Side-chain requirements of a nanobody against a DUF4258 protein

The site on this target, a DUF4258 domain-containing protein from Micromonosporaceae, posed a problem of mixed chemistry. Built mostly from loops, it placed an arginine-bearing N-terminal segment beside a stretch where aspartates flanked proline and isoleucine. A binder had to cover the nonpolar side chains while accommodating charges of both signs.

Target sequence: MARRSVWVAVLNISWRTAEKISHRHQLTADEVRDAVVCVAGLTYAWDVDVERGERAIVQVHLRGRPALVVLYPTDDPIGDIWNLGSAYFTDT

Starting nanobody (VHH) sequence: EVQLVESGGGLVQPGRSLTLSCAASGFTFSTARLGWYRQAPGKQRELVAAIGKSSIYYADSVKGRFTISRDNAKNSIYLQMNSLRPEDTALYYCAAVLSADFERYWGQGTQVTVSS

Predicted structure:
């Protein structure tokens, strides 16, 4: 029923993911980090990816536009370290 | 009421050691996930170390120098900080994530200053 809250202390962004969001979605790693790292009260929903498992879909605004940030948990002991899966605008 | 009270901060010279303590109350301690964060002036809060039921995490910047431990009988966690460096200067916060509600609770912090 209740799921753990989403608090992002560390957002891991691989080179491959940074290239993907830059080329496909015109987003930088820095602006994605600024939107989710150490931000209280994030709006999110839990989802399950067929291959990667549980993930949080965080609703944010980037450059004033609605966007989604896809976060995969790591197995860290407190649950504050996340891997970026993708980020993209939803108004297109 | 959930409470986390840090202690043990202070001013120390580089290369010295310091032990931080966090006393917890108001929740089932033995099932909680606990950690230490730090925040330097003008910087974002960062996770330093965390301890769960059977797992431990250290940030790369402190690995090999810092040790987190918990004592369930005393409802406390500790951070042993060895070989301290000026860049370890920060306000150190105890944090807990409770099994009952999965919410994150913070202490008020204890200041560590490493200066020659």
């Amino acid at each position: 029923m209740a799921r753990r809250s989403v608090w992002v202390a560390v957002l891991n962004i691989s080179w491959r993911t940074a290239e993907k969001i830059s080329h496909r979605h015109q987003l930088t790693a820095d602006e994605v980090r600024d939107a989710v790292v150490c931000v209280a009260g994030l709006t999110y929903a839990w989802d399950v990816d067929v291959e990667r498992g549980e993930r949080a879909i965080v609703q944010v605004h980037l450059r004033g536009r609605p966007a989604l940030v896809v976060l995969y948990p790591t197995d860290d002991p407190i649950g504050d370290i996340w891997n970026l899966g993708s980020a993209y605008f939803t108004d297109t | 009421e959930v409470q986390l009270v840090e202690s043990g901060g202070g001013l120390v010279q580089p290369g010295r050691s310091l032990t931080l303590s966090c006393a917890a109350s108001g929740f089932t301690f033995s099932t909680a996930r606990l950690g230490w964060y730090r925040q330097a002036p003008g910087k974002q809060r960062e996770l330093v170390a965390a301890i769960g039921k059977s797992s431990i995490y250290y940030a790369d910047s402190v690995k090999g120098r810092f040790t987190i431990s918990r004592d369930n009988a005393k409802n406390s966690i500790y951070l042993q900080m060895n070989s301290l460096r000026p860049e370890d200067t920060a306000l150190y916060y105890c944090a807990a994530v409770l099994s009952a509600d999965f919410e994150r609770y913070w202490g008020q912090g204890t200041q560590v200053t490493v200066s020659s």

All structures and outcomes described here were predicted by computation, and none came from an experiment. Residues are numbered sequentially along each chain, without an antibody numbering scheme.

In the starting model, the binder's Arg33, Leu47, Ala50, Tyr57 and Val97 gathered around target Pro77, Ile78 and Ile81. Binder Tyr37 and Arg104 engaged target Asp80, Arg104 and Trp106 lay against target Trp7, and Phe102 rested on target Arg4. A script chose the substitutions, and each variant was built from and compared with the reference, meaning the best design up to that point.

The first variant combined Ile56→Thr in CDR2 with Ala95→Arg in CDR3 and was predicted to bind more tightly. Alanine had scarcely reached target Ile78, whereas arginine packed against it and formed a salt bridge with target Asp80. Position 56 only grazed target Pro77 in either form. Arginine's reach seemed the likelier cause, although the substitutions were not separated. Both entered the reference.

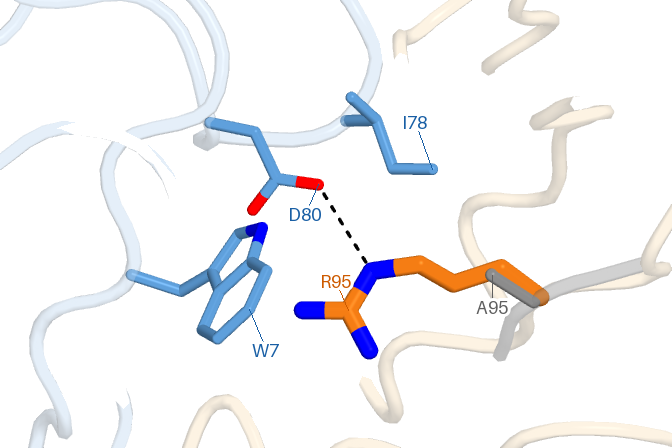
Ala95→Arg near target Trp7, Ile78 and Asp80, with the old side chain gray, the new one orange and target residues blue. Here and below, any dashes link polar atoms that lie close in one sampled model; the text counts only contacts that most of the models share.

Phe102→Arg in CDR3 was expected to hurt badly. Phenylalanine had lain against target Arg4 while its backbone hydrogen-bonded to target Ser5. The variant could not be placed reliably on the target, but exchanging an aromatic ring for a positive charge beside Arg4 plausibly replaced good packing with repulsion.

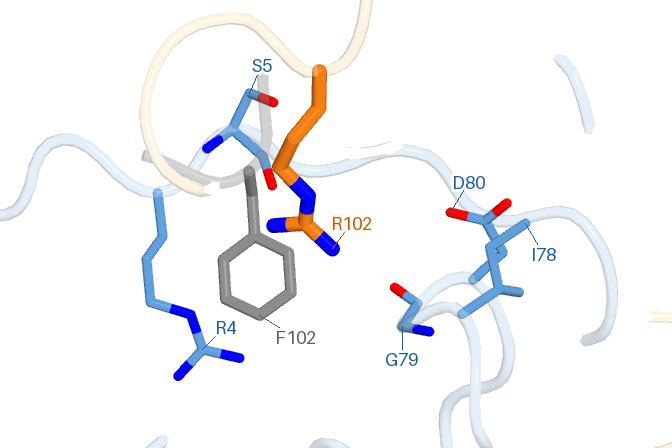
Phe102→Arg, overlaid on the reference pose, near target Arg4, Ser5 and Ile78.

With Arg33→Gln, Gly35→Phe and Ser55→Lys together, predicted binding was far weaker. In CDR1, Arg33 had covered target Pro77 and Ile78, while binder Gly35 and Ser55 had made only marginal contact with that loop. No dependable pose emerged. Lost arginine packing or crowding by the new ring could each have been responsible.

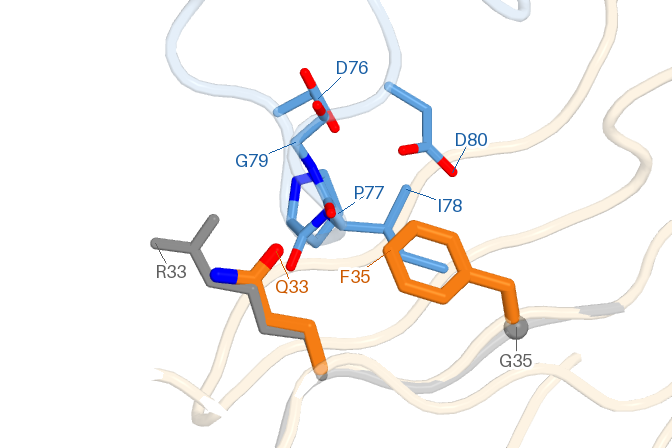
Arg33→Gln and Gly35→Phe, overlaid on the reference pose, beside target Pro77 and Ile78.

The variant carrying Tyr57→Phe and Phe102→Gln was predicted to bind more weakly. Binder Tyr57 had packed against target Pro77 and Ile81, and Phe102 against target Arg4. Since position 57 kept its ring, losing the ring at 102 was the more obvious suspect, but the new pose was uncertain and the tyrosine hydroxyl might also have mattered.

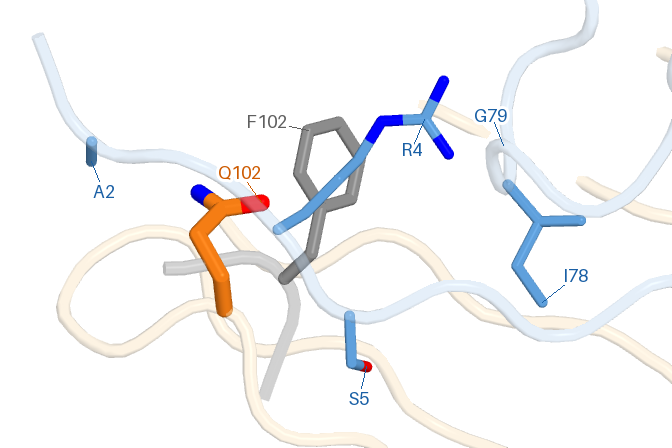
Phe102→Gln with target Ala2, Arg4 and Ser5 nearby.

Asp101→Gln with Phe102→Asn was also expected to hurt. Asparagine only brushed target Ser5, keeping neither the backbone hydrogen bond to it nor the packing against target Arg4. Position 101 merely moved its faint contact from Ser5 to Arg4, which suggested that the small polar residue at 102 accounted for more of the loss.

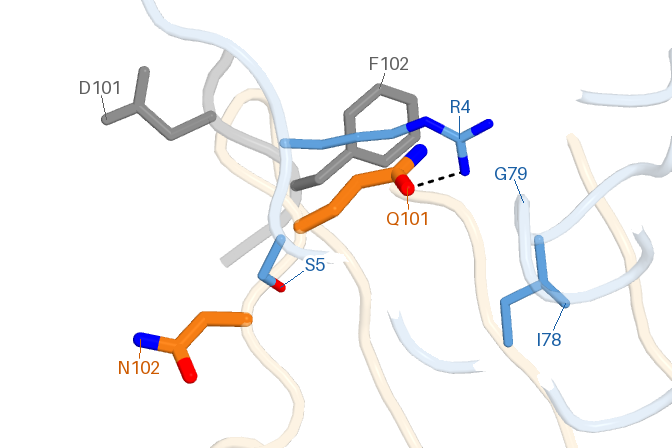
Phe102→Asn and Asp101→Gln near target Arg4 and Ser5, with the earlier binder overlaid on the new pose.

Arg33→Leu alone made predicted binding much weaker. The arginine had spanned target Pro77 and Ile78, and with leucine no trustworthy arrangement was found. Hydrophobicity was evidently insufficient even against these nonpolar partners. Arginine's long, flexible chain may have fitted a surface that the shorter, branched leucine could not follow.

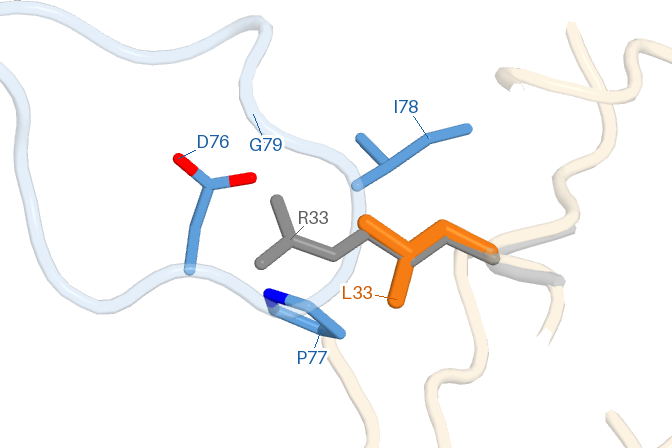
Arg33→Leu, overlaid on the reference pose, beside target Asp76, Pro77 and Ile78.

Pairing Arg33→Lys with Arg104→Asn was expected to hurt severely. This altered both the packing against target Pro77 and Ile78 and a CDR3 residue that had hydrogen-bonded to target Ser5 and leaned on target Trp7. Keeping a positive charge at 33 did not protect the pair, but without a reliable pose the cause stayed unresolved.

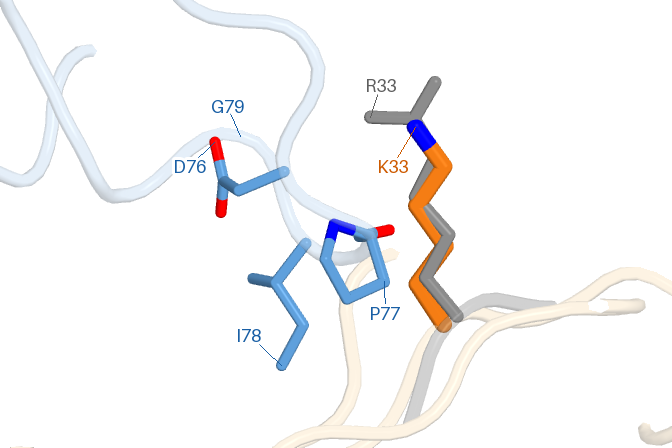
Arg33→Lys beside the target loop from Asp76 to Gly79.

The Phe102→Trp variant was predicted to bind far more tightly and became the reference. Tryptophan kept the packing against target Arg4 and the backbone hydrogen bond to target Ser5. Its larger, electron-rich ring probably offered arginine a better surface, as is common in cation–π pairs. The gain came even though binder Arg95 lost its salt bridge with target Asp80.

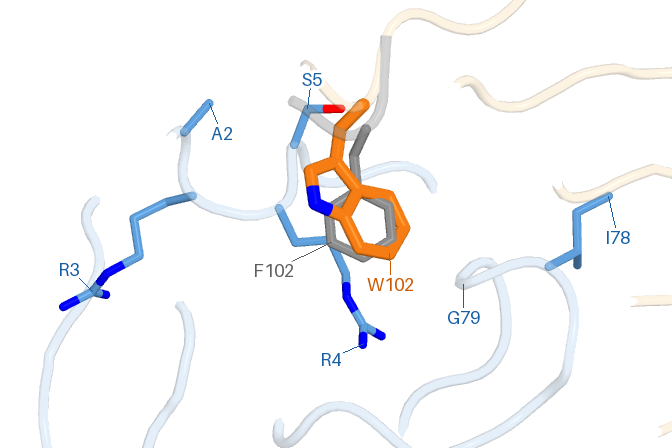
Phe102→Trp among target Ala2, Arg3, Arg4 and Ser5.

Ala100→Tyr in CDR3 was expected to hurt greatly. Both side chains only skimmed target Ala2, and binder Arg95 actually gained packing against target Trp7 and recovered its bridge to target Asp80. These contacts did not explain the loss.

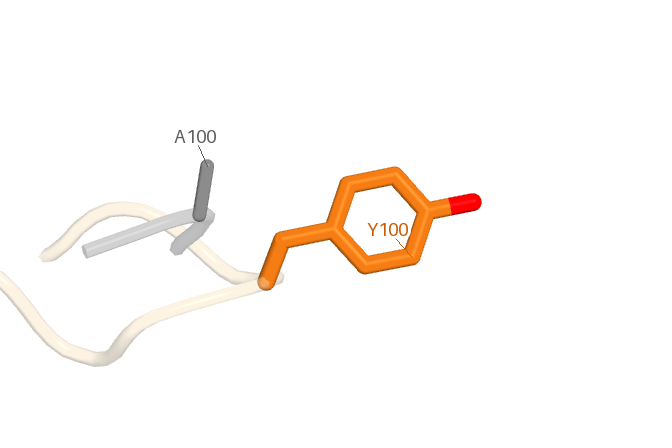
Ala100→Tyr, with no target residue close enough to be drawn.

Predicted binding weakened with Asp101→Val. Contact with target Ala2 was minimal before and after, and the bridge from binder Arg95 to target Asp80 reappeared. The interface offered no clear reason, though a branched, nonpolar residue may have suited this part of CDR3 less well.

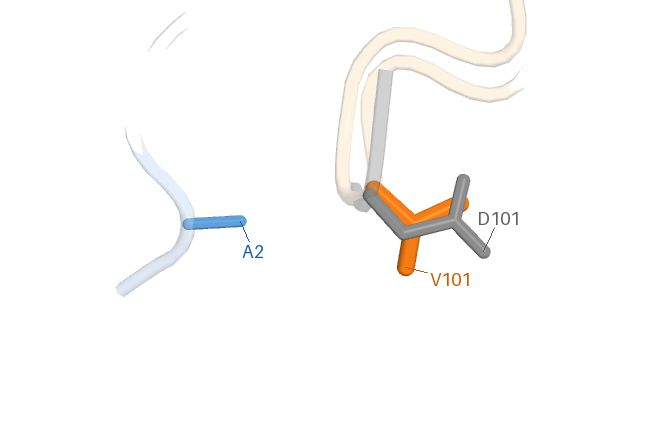
Asp101→Val near target Ala2.

A variant combining Thr56→Ile, Trp102→Arg and Arg104→Tyr was predicted to bind much more weakly. Arg102 gave up the packing against target Arg4 and only grazed target Ser5 and Tyr44. Binder Arg104 had tied together two parts of the target, through hydrogen bonds to Ser5 and Gly79, packing against Trp7 and a salt bridge with Asp80. Tyrosine instead met the target's Val6 backbone and Ala40. Position 56 stayed peripheral, so the CDR3 substitutions probably drove this rearrangement.

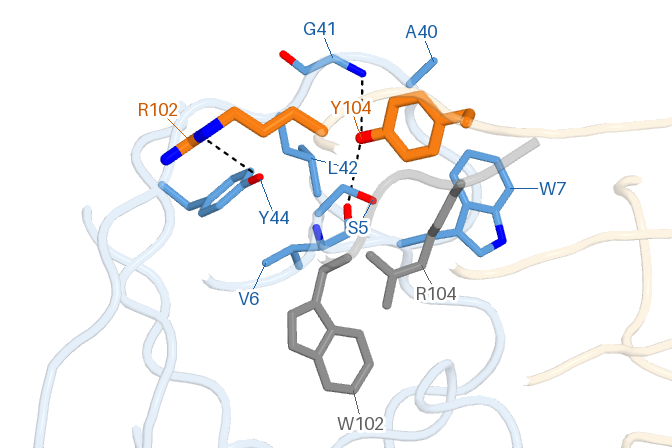
Arg104→Tyr and Trp102→Arg near target Ser5, Val6, Trp7, Ala40 and Tyr44, with the earlier binder overlaid on the new pose.

Val97→Leu in CDR3 brought a large drop in predicted binding. Leucine still packed against target Ile78, but binder Arg95 left that residue while regaining its bridge to target Asp80. Binder Trp102 also lost its hydrogen bond to target Ser5, and Arg104 its packing against target Trp7. The slightly larger side chain appeared to displace its neighbours.

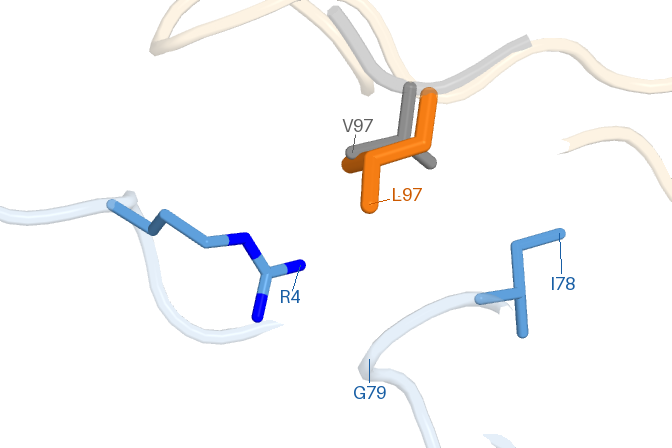
Val97→Leu beside target Arg4, Ile78 and Gly79.

Together, Lys53→Ser, Ser55→Asn and Leu98→Thr were expected to help. Where serine had hardly reached target Pro77, Asn55 in CDR2 packed against it and hydrogen-bonded to the backbone of target Asp75. Binder Ala50 gained packing against Pro77, as did Trp102 against target Arg3. Positions 53 and 98 had no persistent target contact before or after, so the longer amide at 55 was the most direct explanation, though it was not isolated. All three substitutions were carried into the reference.

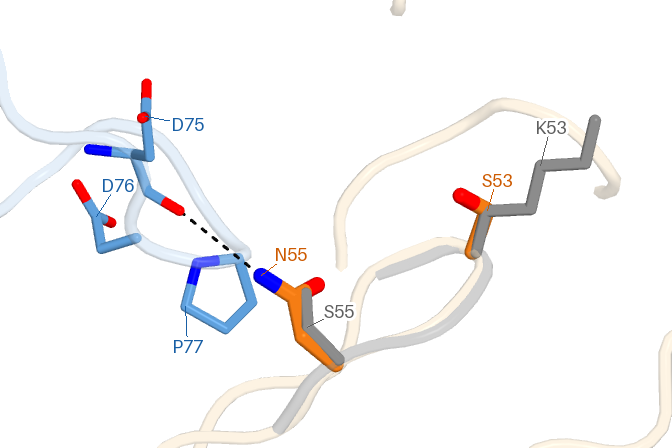
Ser55→Asn and Lys53→Ser with target Asp75, Asp76 and Pro77.

The variant with Arg95→Ala and Ala100→Ser was predicted to bind more weakly. Position 95 fell back to a glancing contact with target Ile78, and position 100 lost its slight contact with target Ala2. Binder Trp102 also let go of target Arg3, and Arg104 of target Ser5. Since Arg95 had no salt bridge in this reference, any benefit from it probably lay in packing and in supporting its neighbours.

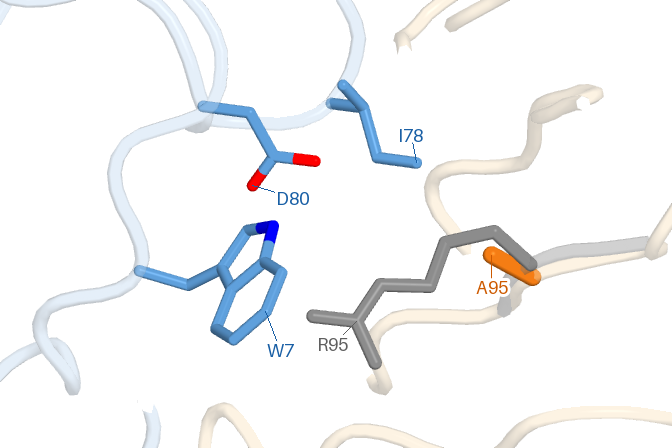
Arg95→Ala near target Trp7, Ile78 and Asp80.

Ile51→Leu with Trp102→Leu was expected to hurt considerably. Tryptophan had covered target Arg3 and Arg4 and bonded through its backbone to target Ser5, whereas leucine retained only a trace of contact with Arg4. Position 51 remained at the fringe of target Pro77, pointing to the missing aromatic face as the likelier cause of this large loss.

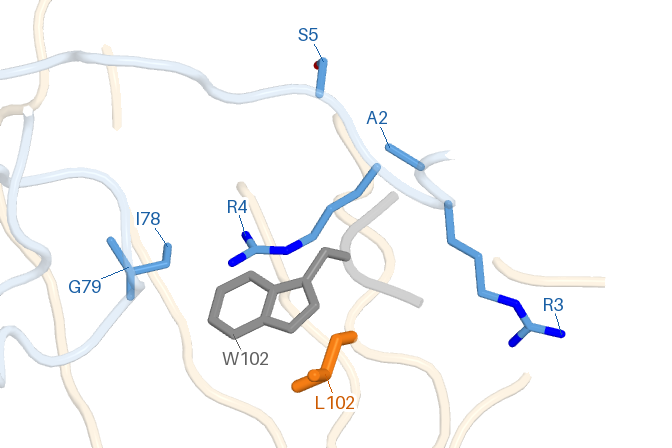
Trp102→Leu alongside target Arg3, Arg4 and Ser5.

Much weaker binding was predicted for Ala100→Val with Trp102→Thr. Threonine nevertheless packed against target Ala2, Arg3 and Arg4 and added a backbone-to-backbone hydrogen bond with target Ser5. On the binder, Val100 made no lasting contact, Val97 came away from target Ile78, and Arg33 ended up near the like charge of target Arg4. Those indirect costs may have outweighed the local contacts.

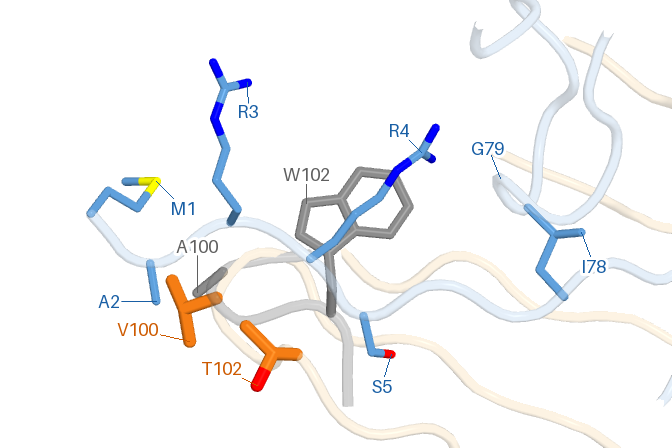
Trp102→Thr and Ala100→Val near target Ala2, Arg3, Arg4, Ser5 and Ile78.

Val97→Leu combined with Ala100→Arg was expected to hurt sharply. Leucine reached target Arg4 as well as Ile78, while Arg100 found no stable partner. Binder Arg33 and Arg104 both lay close to Arg4, and the framework lost contacts from Gln44 to target Val37 and Cys38 and from Leu47 to target Ala9. As with leucine alone, the disturbance seemed to spread beyond the substituted site.

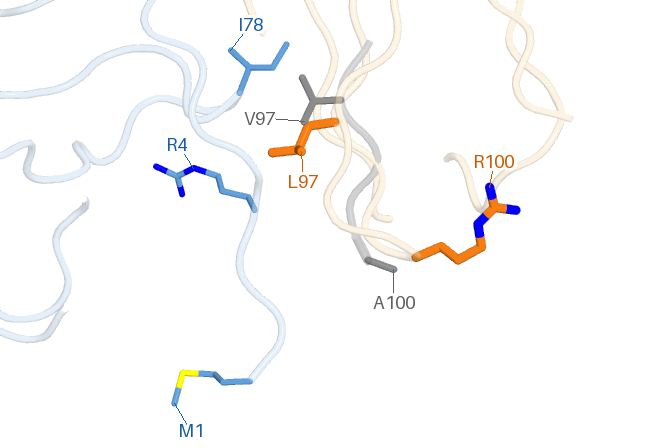
Val97→Leu and Ala100→Arg with target Met1, Arg4 and Ile78.

The variant bearing Ile51→Tyr and Thr56→Asp was predicted to bind far more weakly. Both original residues had only brushed target Pro77, as tyrosine still did, while aspartate made no consistent contact. Binder Asn55, however, lost its hold on target Asp75 and Pro77, and Gln44 its packing against target Cys38. Added bulk, or negative charge near an acidic target loop, may have shifted CDR2.

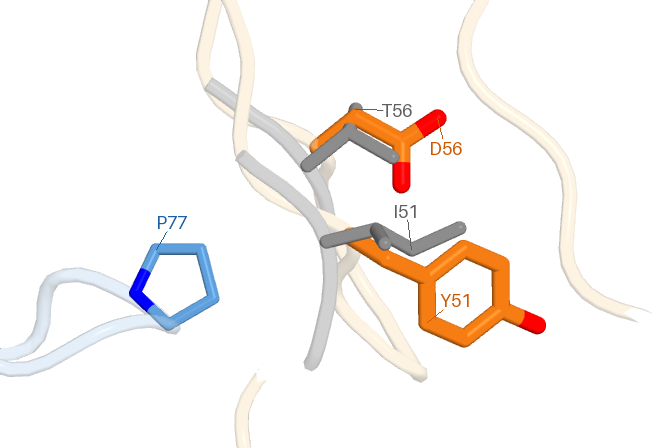
Ile51→Tyr and Thr56→Asp near target Pro77.

The best design overall was the thirteenth variant, which carried Lys53→Ser, Ser55→Asn, Ile56→Thr, Ala95→Arg, Leu98→Thr and Phe102→Trp. It was predicted to bind far more tightly than the starting nanobody, and its interface was modelled with confidence.

Final sequence: EVQLVESGGGLVQPGRSLTLSCAASGFTFSTARLGWYRQAPGKQRELVAAIGSSNTYYADSVKGRFTISRDNAKNSIYLQMNSLRPEDTALYYCRAVTSADWERYWGQGTQVTVSS

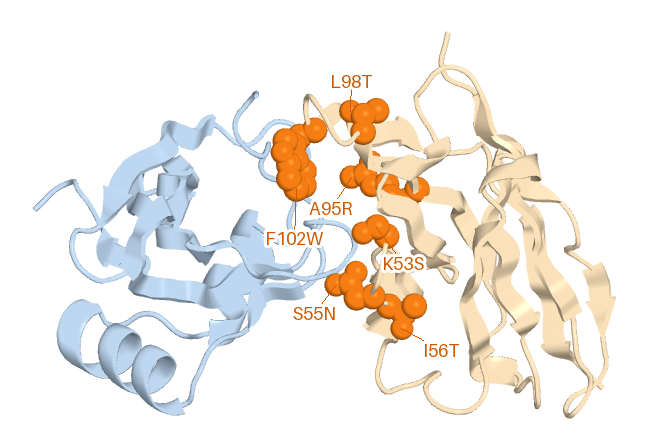
The whole final complex, with the target pale blue, the binder pale orange and side chains that differ from the start as orange spheres.

The predictions favored a large aromatic residue at binder position 102 against target Arg3 and Arg4, and tryptophan there was the only gain traced to a single substitution. Around target Pro77 and Ile78, they favored a long arginine at 33 and a compact valine at 97. Combined substitutions gave less direct support to binder Arg95 for packing, Asn55 for reaching the target backbone, and Arg104 for linking target Ser5, Trp7 and Asp80. The binder's Tyr37, Gln44, Leu47, Ala50, Tyr57 and Trp106 completed the modelled interface, although none was varied alone.

The predictions disfavored nonaromatic residues at 102, replacement of Arg33, leucine at 97, and changes that left binder arginines close to target Arg4. They also favored keeping Ala100 and Asp101, and more tentatively Ile51 and Thr56, despite their slight contact with the target. An added contact was a poor guide by itself, since the salt bridge from binder Arg95 to target Asp80 returned in several variants predicted to bind more weakly. The designs that fared best held the target's N-terminal segment and its Pro77–Ile78 loop at the same time.